Mutating a minibinder against excinuclease ABC subunit C

The target is bacterial excinuclease ABC subunit C, possibly a single domain of it.

Target sequence: MLDKNEARREYKNTLQPMGVYCLTNSKNGKMFIGSSMNVNNIFNRISFQLKLGSYTNEDVQKDYNLLGEAAFSFKVLDYLKPVDELGYDYKADLQVLEELWLEKLQPYGKSGYNTKNK

Starting binder sequence: NEDDAPVTPEDRERLGRFVKALMRLLRIYRRFAERAGEEEAARLFEEFYRLLSEGLERLAGMSDREVNRFKRFAEFAFEEARRR

Here is the predicted structure of the unmutated complex.
């Protein structure tokens, strides 16, 4: 049976990479920035939704329908390192990291697909 | 000279929001470093937090030159924190 420190390390090692990603339209340079608890999975999920016509960002969906999948690229901008604390909720921390990247890159209006929320 | 670049009111507001968010991230990173026993990293994150807080309080009264220097420090602090 693992001791507490081993259990924390094993839990931490099972976490998927989490962080902030950027979806970029190479034809117009527009960016969409989001965050995910699993950055390895999020692009496949977005791609699947775009192919079905059901992606929640209507402007991204519209450009995907017009320009095709080849116009879009995916990049992980930053990772959030896990802690060795069982049951830690990273959602608020990811939101802070995403906010930093939104302020840095300003993917709004002509520059992107994000909408400003207050 | 980059320090002499004009600073609009919107540029100043954006920097303020970036610094506020960075200060929140530094508290998270300090907690992570403390949990990991990384005392030097924790002290660095605390020092960055303090310097950014002082700059944020002064931001409205800074000259364009001072704003541009503060922006470069904030960007340096962010990149340095990410390396740790």
């Amino acid at each position: 049976m693992l001791d507490k420190n081993e259990a924390r390390r094993e839990y931490k090692n099972t976490l998927q990479p989490m962080g902030v990603y950027c979806l970029t339209n190479s034809k117009n340079g527009k960016m969409f920035i989001g965050s995910s608890m699993n950055v390895n999975n999020i692009f496949n999920r977005i791609s699947f939704q775009l192919k079905l016509g059901s992606y929640t960002n209507e402007d991204v969906q519209k450009d995907y329908n017009l320009l095709g999948e080849a116009a879009f690229s995916f990049k992980v901008l930053d990772y959030l390192k896990p802690v060795d604390e069982l049951g830690y909720d990273y959602k608020a921390d990811l939101q802070v990291l995403e906010e930093l990247w939104l302020e840095k890159l300003q993917p709004y209006g002509k520059s992107g697909y994000n909408t400003k929320n207050k | 000279n980059e320090d002499d670049a004009p600073v609009t009111p919107e540029d100043r507001e954006r920097l303020g929001r970036f610094v506020k968010a960075l200060m929140r991230l530094l508290r998270i990173y300090r907690r992570f470093a403390e949990r990991a026993g990384e005392e030097e990293a924790a002290r660095l994150f605390e020092e960055f937090y303090r310097l950014l807080s002082e700059g944020l309080e002064r931001l409205a009264g800074m000259s364009d030159r001072e704003v541009n220097r503060f922006k470069r420090f904030a960007e340096f602090a962010f990149e340095e924190a990410r390396r740790r």

All structures and binding outcomes described here are computed by a model, and none has been measured.

Problem. The binder's Phe18, in helix 1, packs against the target's Leu100 and Glu103. With a glutamate so close, how does F18R fare?

Solution. It comes out behind in the prediction, and the starting design remains the current lead. The model finds no convincing placement for the mutant, so there are no new contacts to interpret. Plausibly, a charged, flexible arginine covers the target's leucine less well than an aromatic ring does.

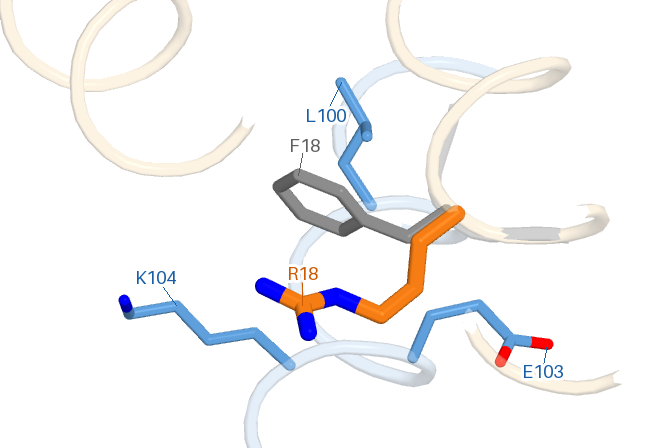
F18R is shown with the old side chain in gray, the new one in orange, and the target's Leu100, Glu103 and Lys104 in blue. These views use one predicted model apiece and draw its polar contacts as dashes; the text counts only contacts that most of the models share.

Problem. Leu22, also in the binder's first helix, only grazes the target's Leu100. What does the larger side chain of L22Y do?

Solution. Predicted binding is reduced, and Leu22 stays. The tyrosine does pack against Leu100, so the contacts alone do not explain the loss. Its bulk or its hydroxyl may be hard to accommodate here.

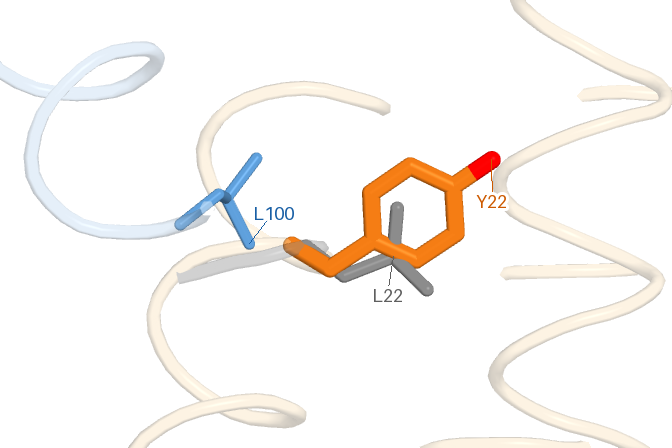
L22Y is shown beside the target's Leu100.

Problem. Farther along helix 1, the binder's Phe32 rests on Val83 and Tyr88, both in a target loop. What follows from F32H?

Solution. The mutant comes out far ahead in the prediction and becomes the current lead. His32 keeps the contact with Val83 but no longer packs on Tyr88, which hardly accounts for such a gain. One possibility is that a smaller, more polar ring suits a partly exposed spot beside the loop.

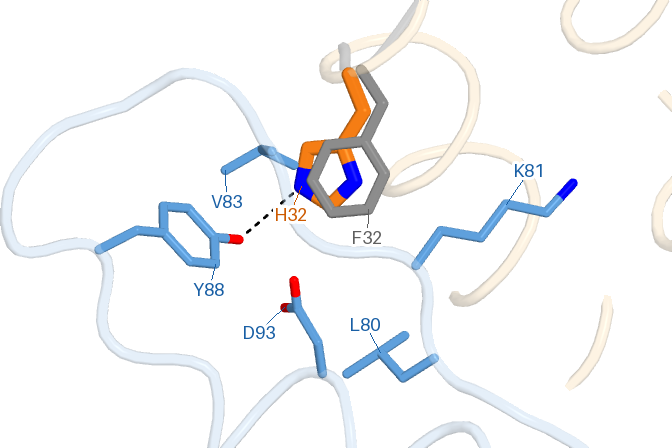
F32H is shown among the target's Leu80, Lys81, Val83, Tyr88 and Asp93.

Problem. The binder's Arg35, a helical turn beyond His32, forms a salt bridge with the target's Glu85. How does R35F, which replaces the charge with a ring, compare?

Solution. Predicted binding is essentially unchanged, so the current lead keeps its arginine. Phe35 gives up the salt bridge and lies against the target's Val83, Glu85 and Tyr88. The added packing may roughly repay the lost attraction.

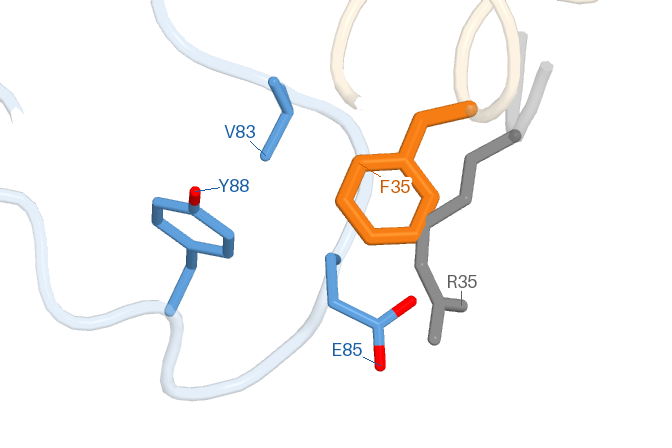
R35F is shown with the target's Val83, Glu85 and Tyr88.

Problem. In helix 3, the binder's Arg82 both packs against and forms a salt bridge with Asp78, on a target strand. What is the effect of R82I?

Solution. This step is computed to be strongly unfavorable and is dropped. Isoleucine still touches Asp78, but the salt bridge is gone. A short, branched hydrocarbon is probably a poor neighbor for a carboxylate, which is better served by water or a polar partner.

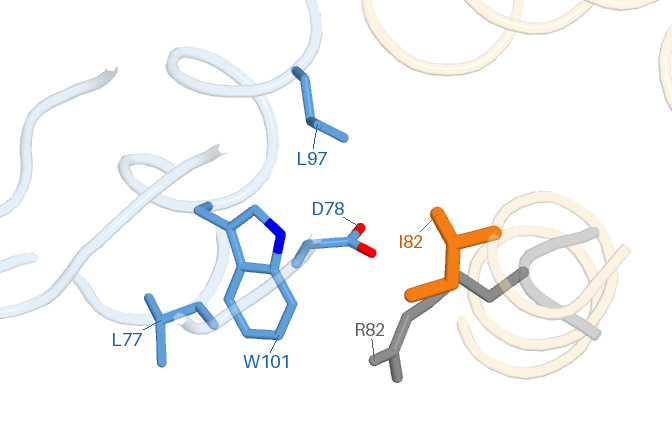
R82I is shown with the target's Leu77, Asp78, Leu97 and Trp101.

Problem. Ile28, in the binder's helix 1, sits against Asp93 and Val96 on a target helix. Threonine is similarly branched, but smaller and polar. Where does I28T land?

Solution. It lands behind the current lead in the prediction, and Ile28 is retained. Thr28 merely brushes the target's Tyr88 and Asp93. Elsewhere, the binder's Arg24 loses its packing on Val96 and its Arg31 loses a hydrogen bond to Tyr88, although its Phe78 gains contact with the target's Leu97. Isoleucine's nonpolar bulk seems to help seat this stretch of helix.

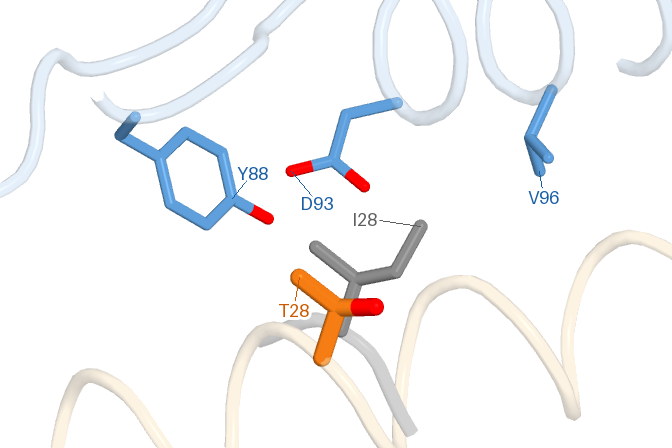
I28T is shown with the target's Tyr88, Asp93 and Val96.

Problem. Return to the binder's Phe18, which lies on the target's Leu100 and Glu103. F18L keeps the position hydrophobic but removes the ring. What happens?

Solution. Predicted binding is reduced, so phenylalanine stays. Leu18 packs against the target's Glu103 and Lys104 but misses Leu100. Taken with the arginine result, this suggests that the position needs a broad nonpolar face able to reach that leucine.

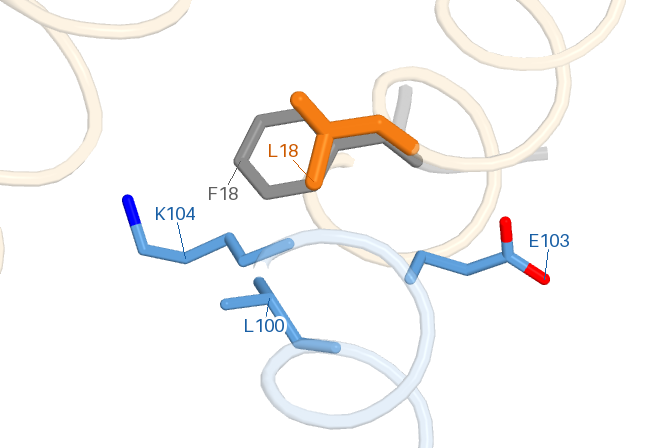
F18L is shown with the target's Leu100, Glu103 and Lys104.

Problem. Arg84, the binder's C-terminal residue, lies just past helix 3 and in the current lead makes only glancing contact with the target's Lys81. What does R84W change?

Solution. Predicted binding holds about level, and the mutation is not adopted. Trp84 packs against Lys81 and hydrogen-bonds to it through the backbone, while the binder's His32 picks up contact with the target's Tyr88. Contacts at a chain end may be worth little because the end is free to move.

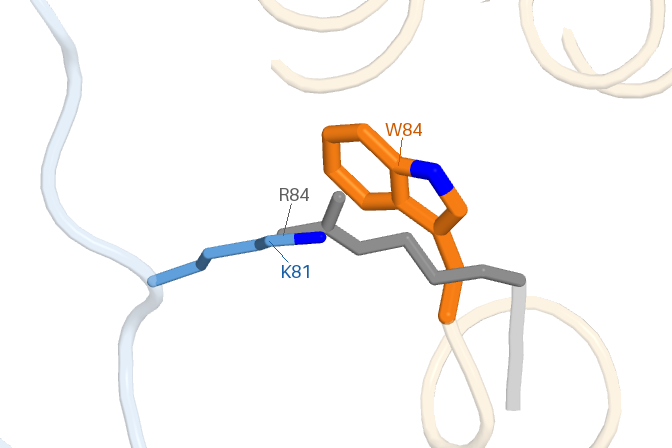
R84W is shown beside the target's Lys81.

Problem. At the same binder position, where arginine just skims the target's Lys81, how does the smaller, aliphatic R84L do?

Solution. It is computed to be about neutral, and Arg84 remains. Leu84 makes a backbone hydrogen bond to Lys81, and the binder's Arg82 gains one too. Such bonds need no particular side chain on the residue lending its backbone, which may be why the substitution matters so little.

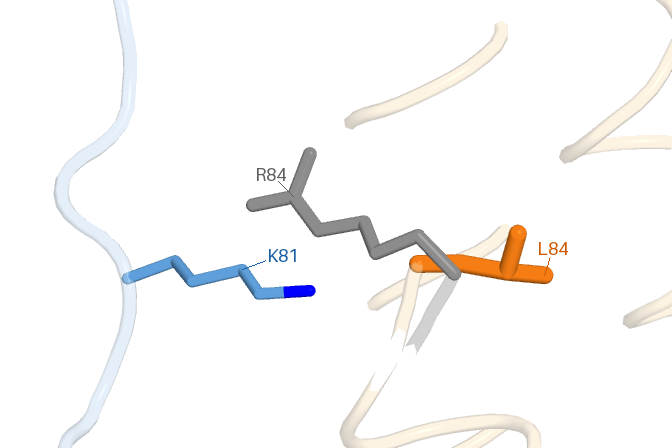
R84L is shown beside the target's Lys81.

Problem. The binder's Arg82 is still packed against the target's Asp78 and paired with its charge. What comes of reversing the binder's charge with R82D?

Solution. The mutant comes out behind in the prediction and is set aside. Asp82 puts a negative charge near Asp78, while the binder's His32 gains packing on the target's Tyr88. Repulsion may contribute, but neutral isoleucine does even worse, a difference the contacts leave unexplained. Both mutants lack the salt bridge, making its loss the likeliest shared cause.

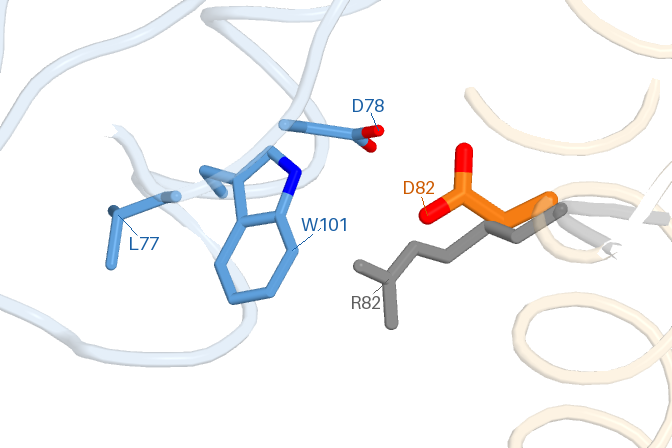
R82D is shown with the target's Leu77, Asp78 and Trp101.

Problem. Arg24, in the binder's helix 1, lies across the target's Val96 and forms a salt bridge with Glu99. What does the conservative mutation R24K bring?

Solution. Predicted binding is improved, and this design, carrying F32H/R24K, becomes the current lead. Lys24 preserves both the packing and the salt bridge, so no new contact explains the gain. Lysine's slimmer tip may simply fit the space more comfortably.

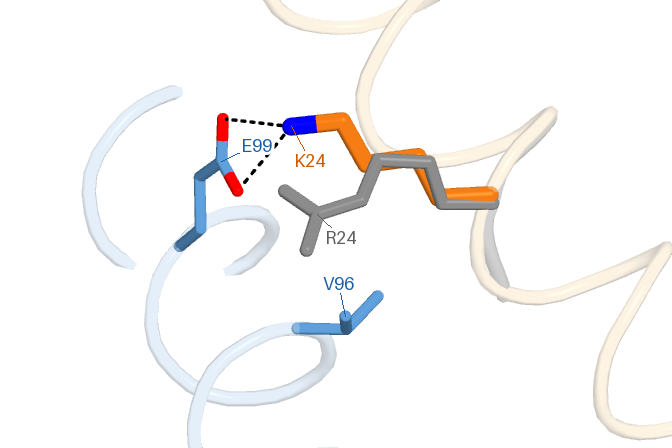
R24K is shown with the target's Val96 and Glu99.

Problem. The binder's new Lys24 rests on the target's Val96 and pairs with Glu99. How does the position respond to K24H?

Solution. The design falls far behind in the prediction, so lysine stays. His24 still touches Val96, but the salt bridge disappears, and the binder's Ile28 loses its own contact with that valine. Histidine is shorter and mostly uncharged at neutral pH, so it probably lacks the reach and charge that lysine and arginine both offer Glu99.

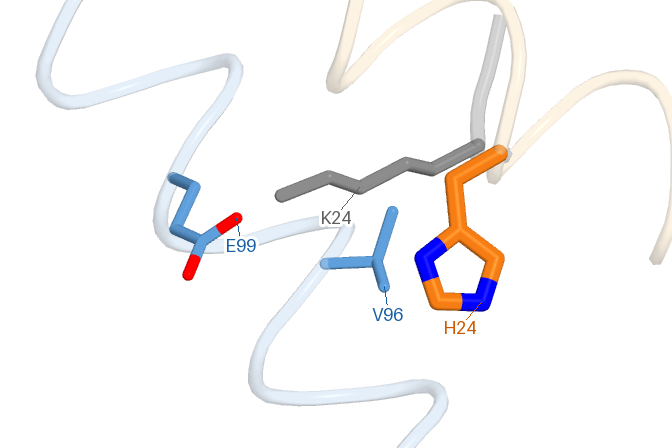
K24H is shown with the target's Val96 and Glu99.

Problem. Early in helix 1, the binder's Arg14 packs against Gln106 in a target loop, without forming a salt bridge. What is the result of R14I?

Solution. The mutation is computed to be favorable and joins F32H/R24K in the current lead. Ile14 packs on Gln106 just as arginine does, so the cause is uncertain. A compact side chain may make that contact with less loss of freedom, and shedding a positive charge could help near the target's Lys104.

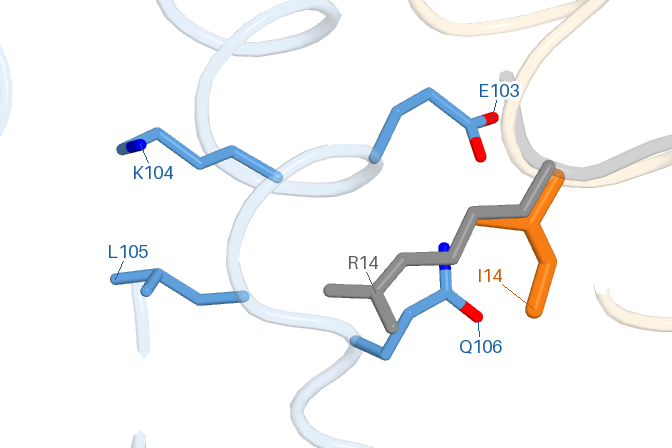
R14I is shown with the target's Glu103, Lys104, Leu105 and Gln106.

Problem. Phe78, in the binder's helix 3, contacts the target's Leu100, Trp101 and Lys104. How does F78L compare with the current lead?

Solution. Predicted binding is about the same, and Phe78 is kept. Leu78 packs only against Leu100, and the binder's Leu25 loses its contact with that same target residue. The thinner packing carries no evident cost, which the contacts do not explain. A hydrophobic side chain on Leu100 may be enough here.

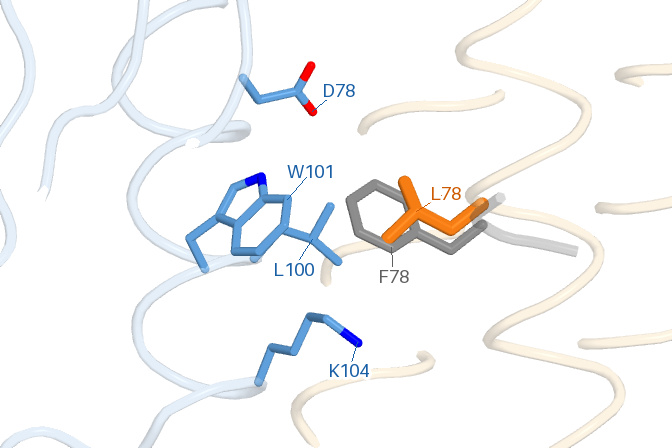
F78L is shown with the target's Asp78, Leu100, Trp101 and Lys104.

Problem. Glu10, near the start of the binder's helix 1, makes slight contact with the target's Lys116. What does removing its charge with E10Q do?

Solution. Predicted binding is effectively unchanged, and the glutamate stays. Gln10 has no persistent contact with the target. Opposite charges that only meet loosely at a solvent-exposed edge probably contribute little.

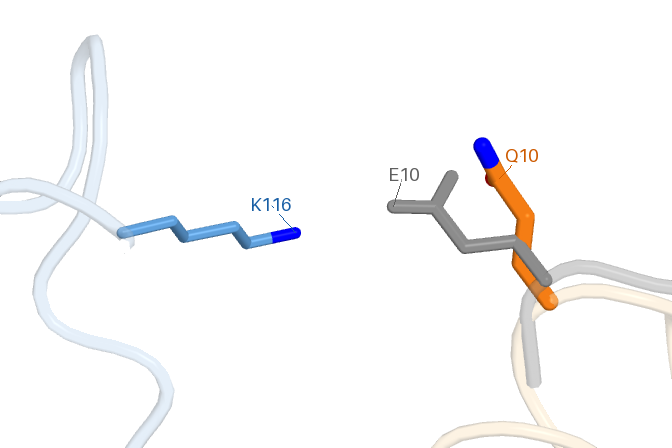
E10Q is shown with the target's Lys116.

Problem. In the current lead, the binder's terminal Arg84 is linked to the target's Lys81 by a backbone hydrogen bond. How does R84M, with its flexible, uncharged side chain, fare?

Solution. It draws level in the prediction and is not carried forward. Met84 retains the backbone bond. With tryptophan, leucine and methionine all performing much like arginine, the side chain at this position appears to matter little.

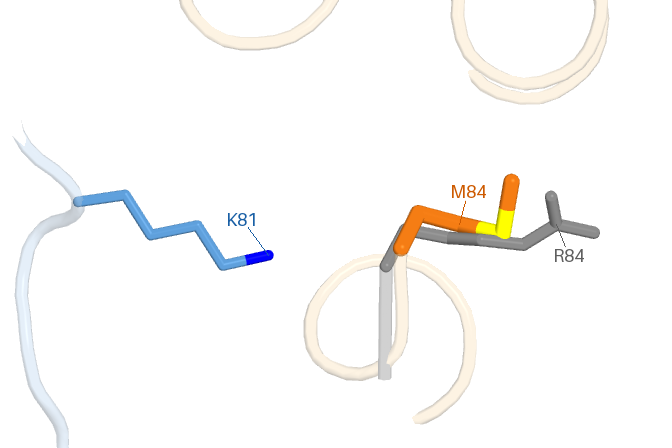
R84M is shown beside the target's Lys81.

Problem. The binder's Phe18 now packs against the target's Leu100, Glu103 and Lys104. What happens when F18W enlarges the ring?

Solution. The step is computed to be roughly neutral, so the current lead stands. Trp18 touches the same target residues as phenylalanine. Since arginine and leucine both lose ground here, an aromatic face covering Leu100 seems to be what counts, with no apparent benefit from extra size.

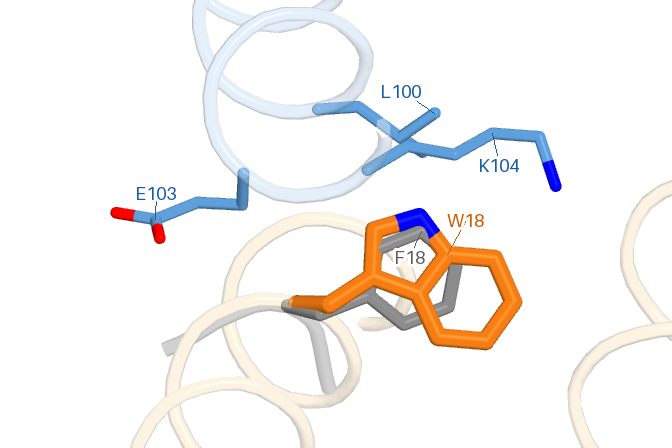
F18W is shown with the target's Leu100, Glu103 and Lys104.

Problem. Leu25, in the middle of the binder's helix 1, nestles against the target's Val96, Leu97 and Leu100. What is the consequence of L25D?

Solution. Predicted binding is greatly reduced, and the mutation is discarded. Asp25 keeps contact only with Leu100, and the binder's Lys24 comes off Val96. The likely reason is that a carboxylate must shed water to sit on this hydrophobic patch and finds no partner there in return.

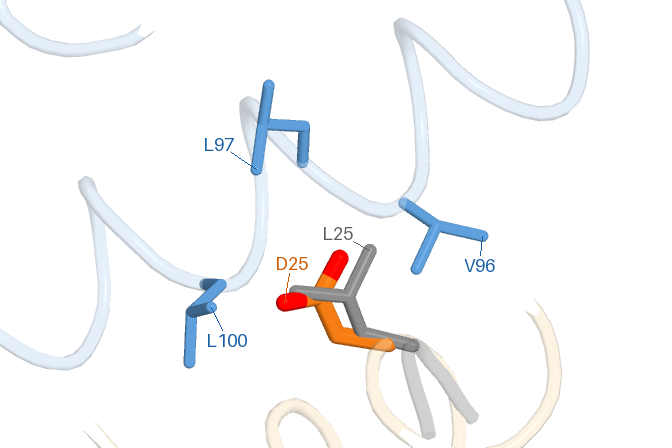
L25D is shown with the target's Val96, Leu97 and Leu100.

The best design overall carries R14I/R24K/F32H. It comes out far ahead of the starting binder in the prediction, and the model is confident of its interface.

Final binder sequence: NEDDAPVTPEDREILGRFVKALMKLLRIYRRHAERAGEEEAARLFEEFYRLLSEGLERLAGMSDREVNRFKRFAEFAFEEARRR

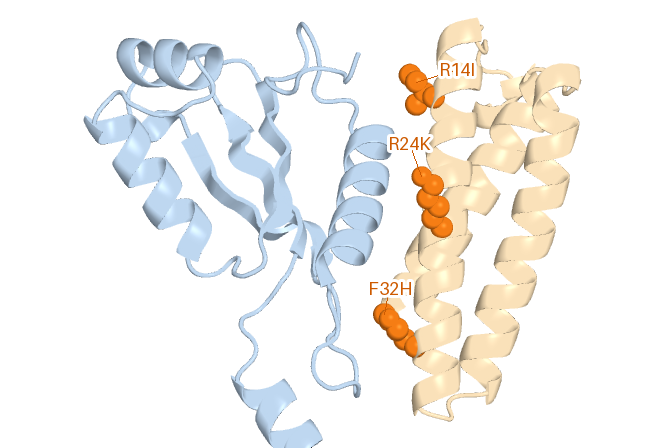
The final complex is shown with the target in pale blue, the binder in pale orange, and the side chains changed by R14I/R24K/F32H as orange spheres.

What, then, does this target want from a binder? The predictions favor nonpolar cover for the target's helical patch of Val96, Leu97 and Leu100. On the binder, that means an aromatic ring at position 18, leucine at 25, isoleucine at 28, and phenylalanine or leucine at 78. Around the patch, they favor long, positively charged side chains: lysine at 24 for the target's Glu99 and arginine at 82 for its Asp78. The binder's Arg17 also pairs with the target's Glu103, though no step tests it.

Toward the edges, the predictions prefer histidine to phenylalanine at binder position 32, against the target's Val83, and isoleucine to arginine at 14, against its Gln106. Positions 10, 35 and 84 tolerate the substitutions tried. The changes they disfavor are charged or small polar residues on the hydrophobic patch, loss of the salt bridge at 24 or 82, and tyrosine at 22, where added contact brings weaker predicted binding.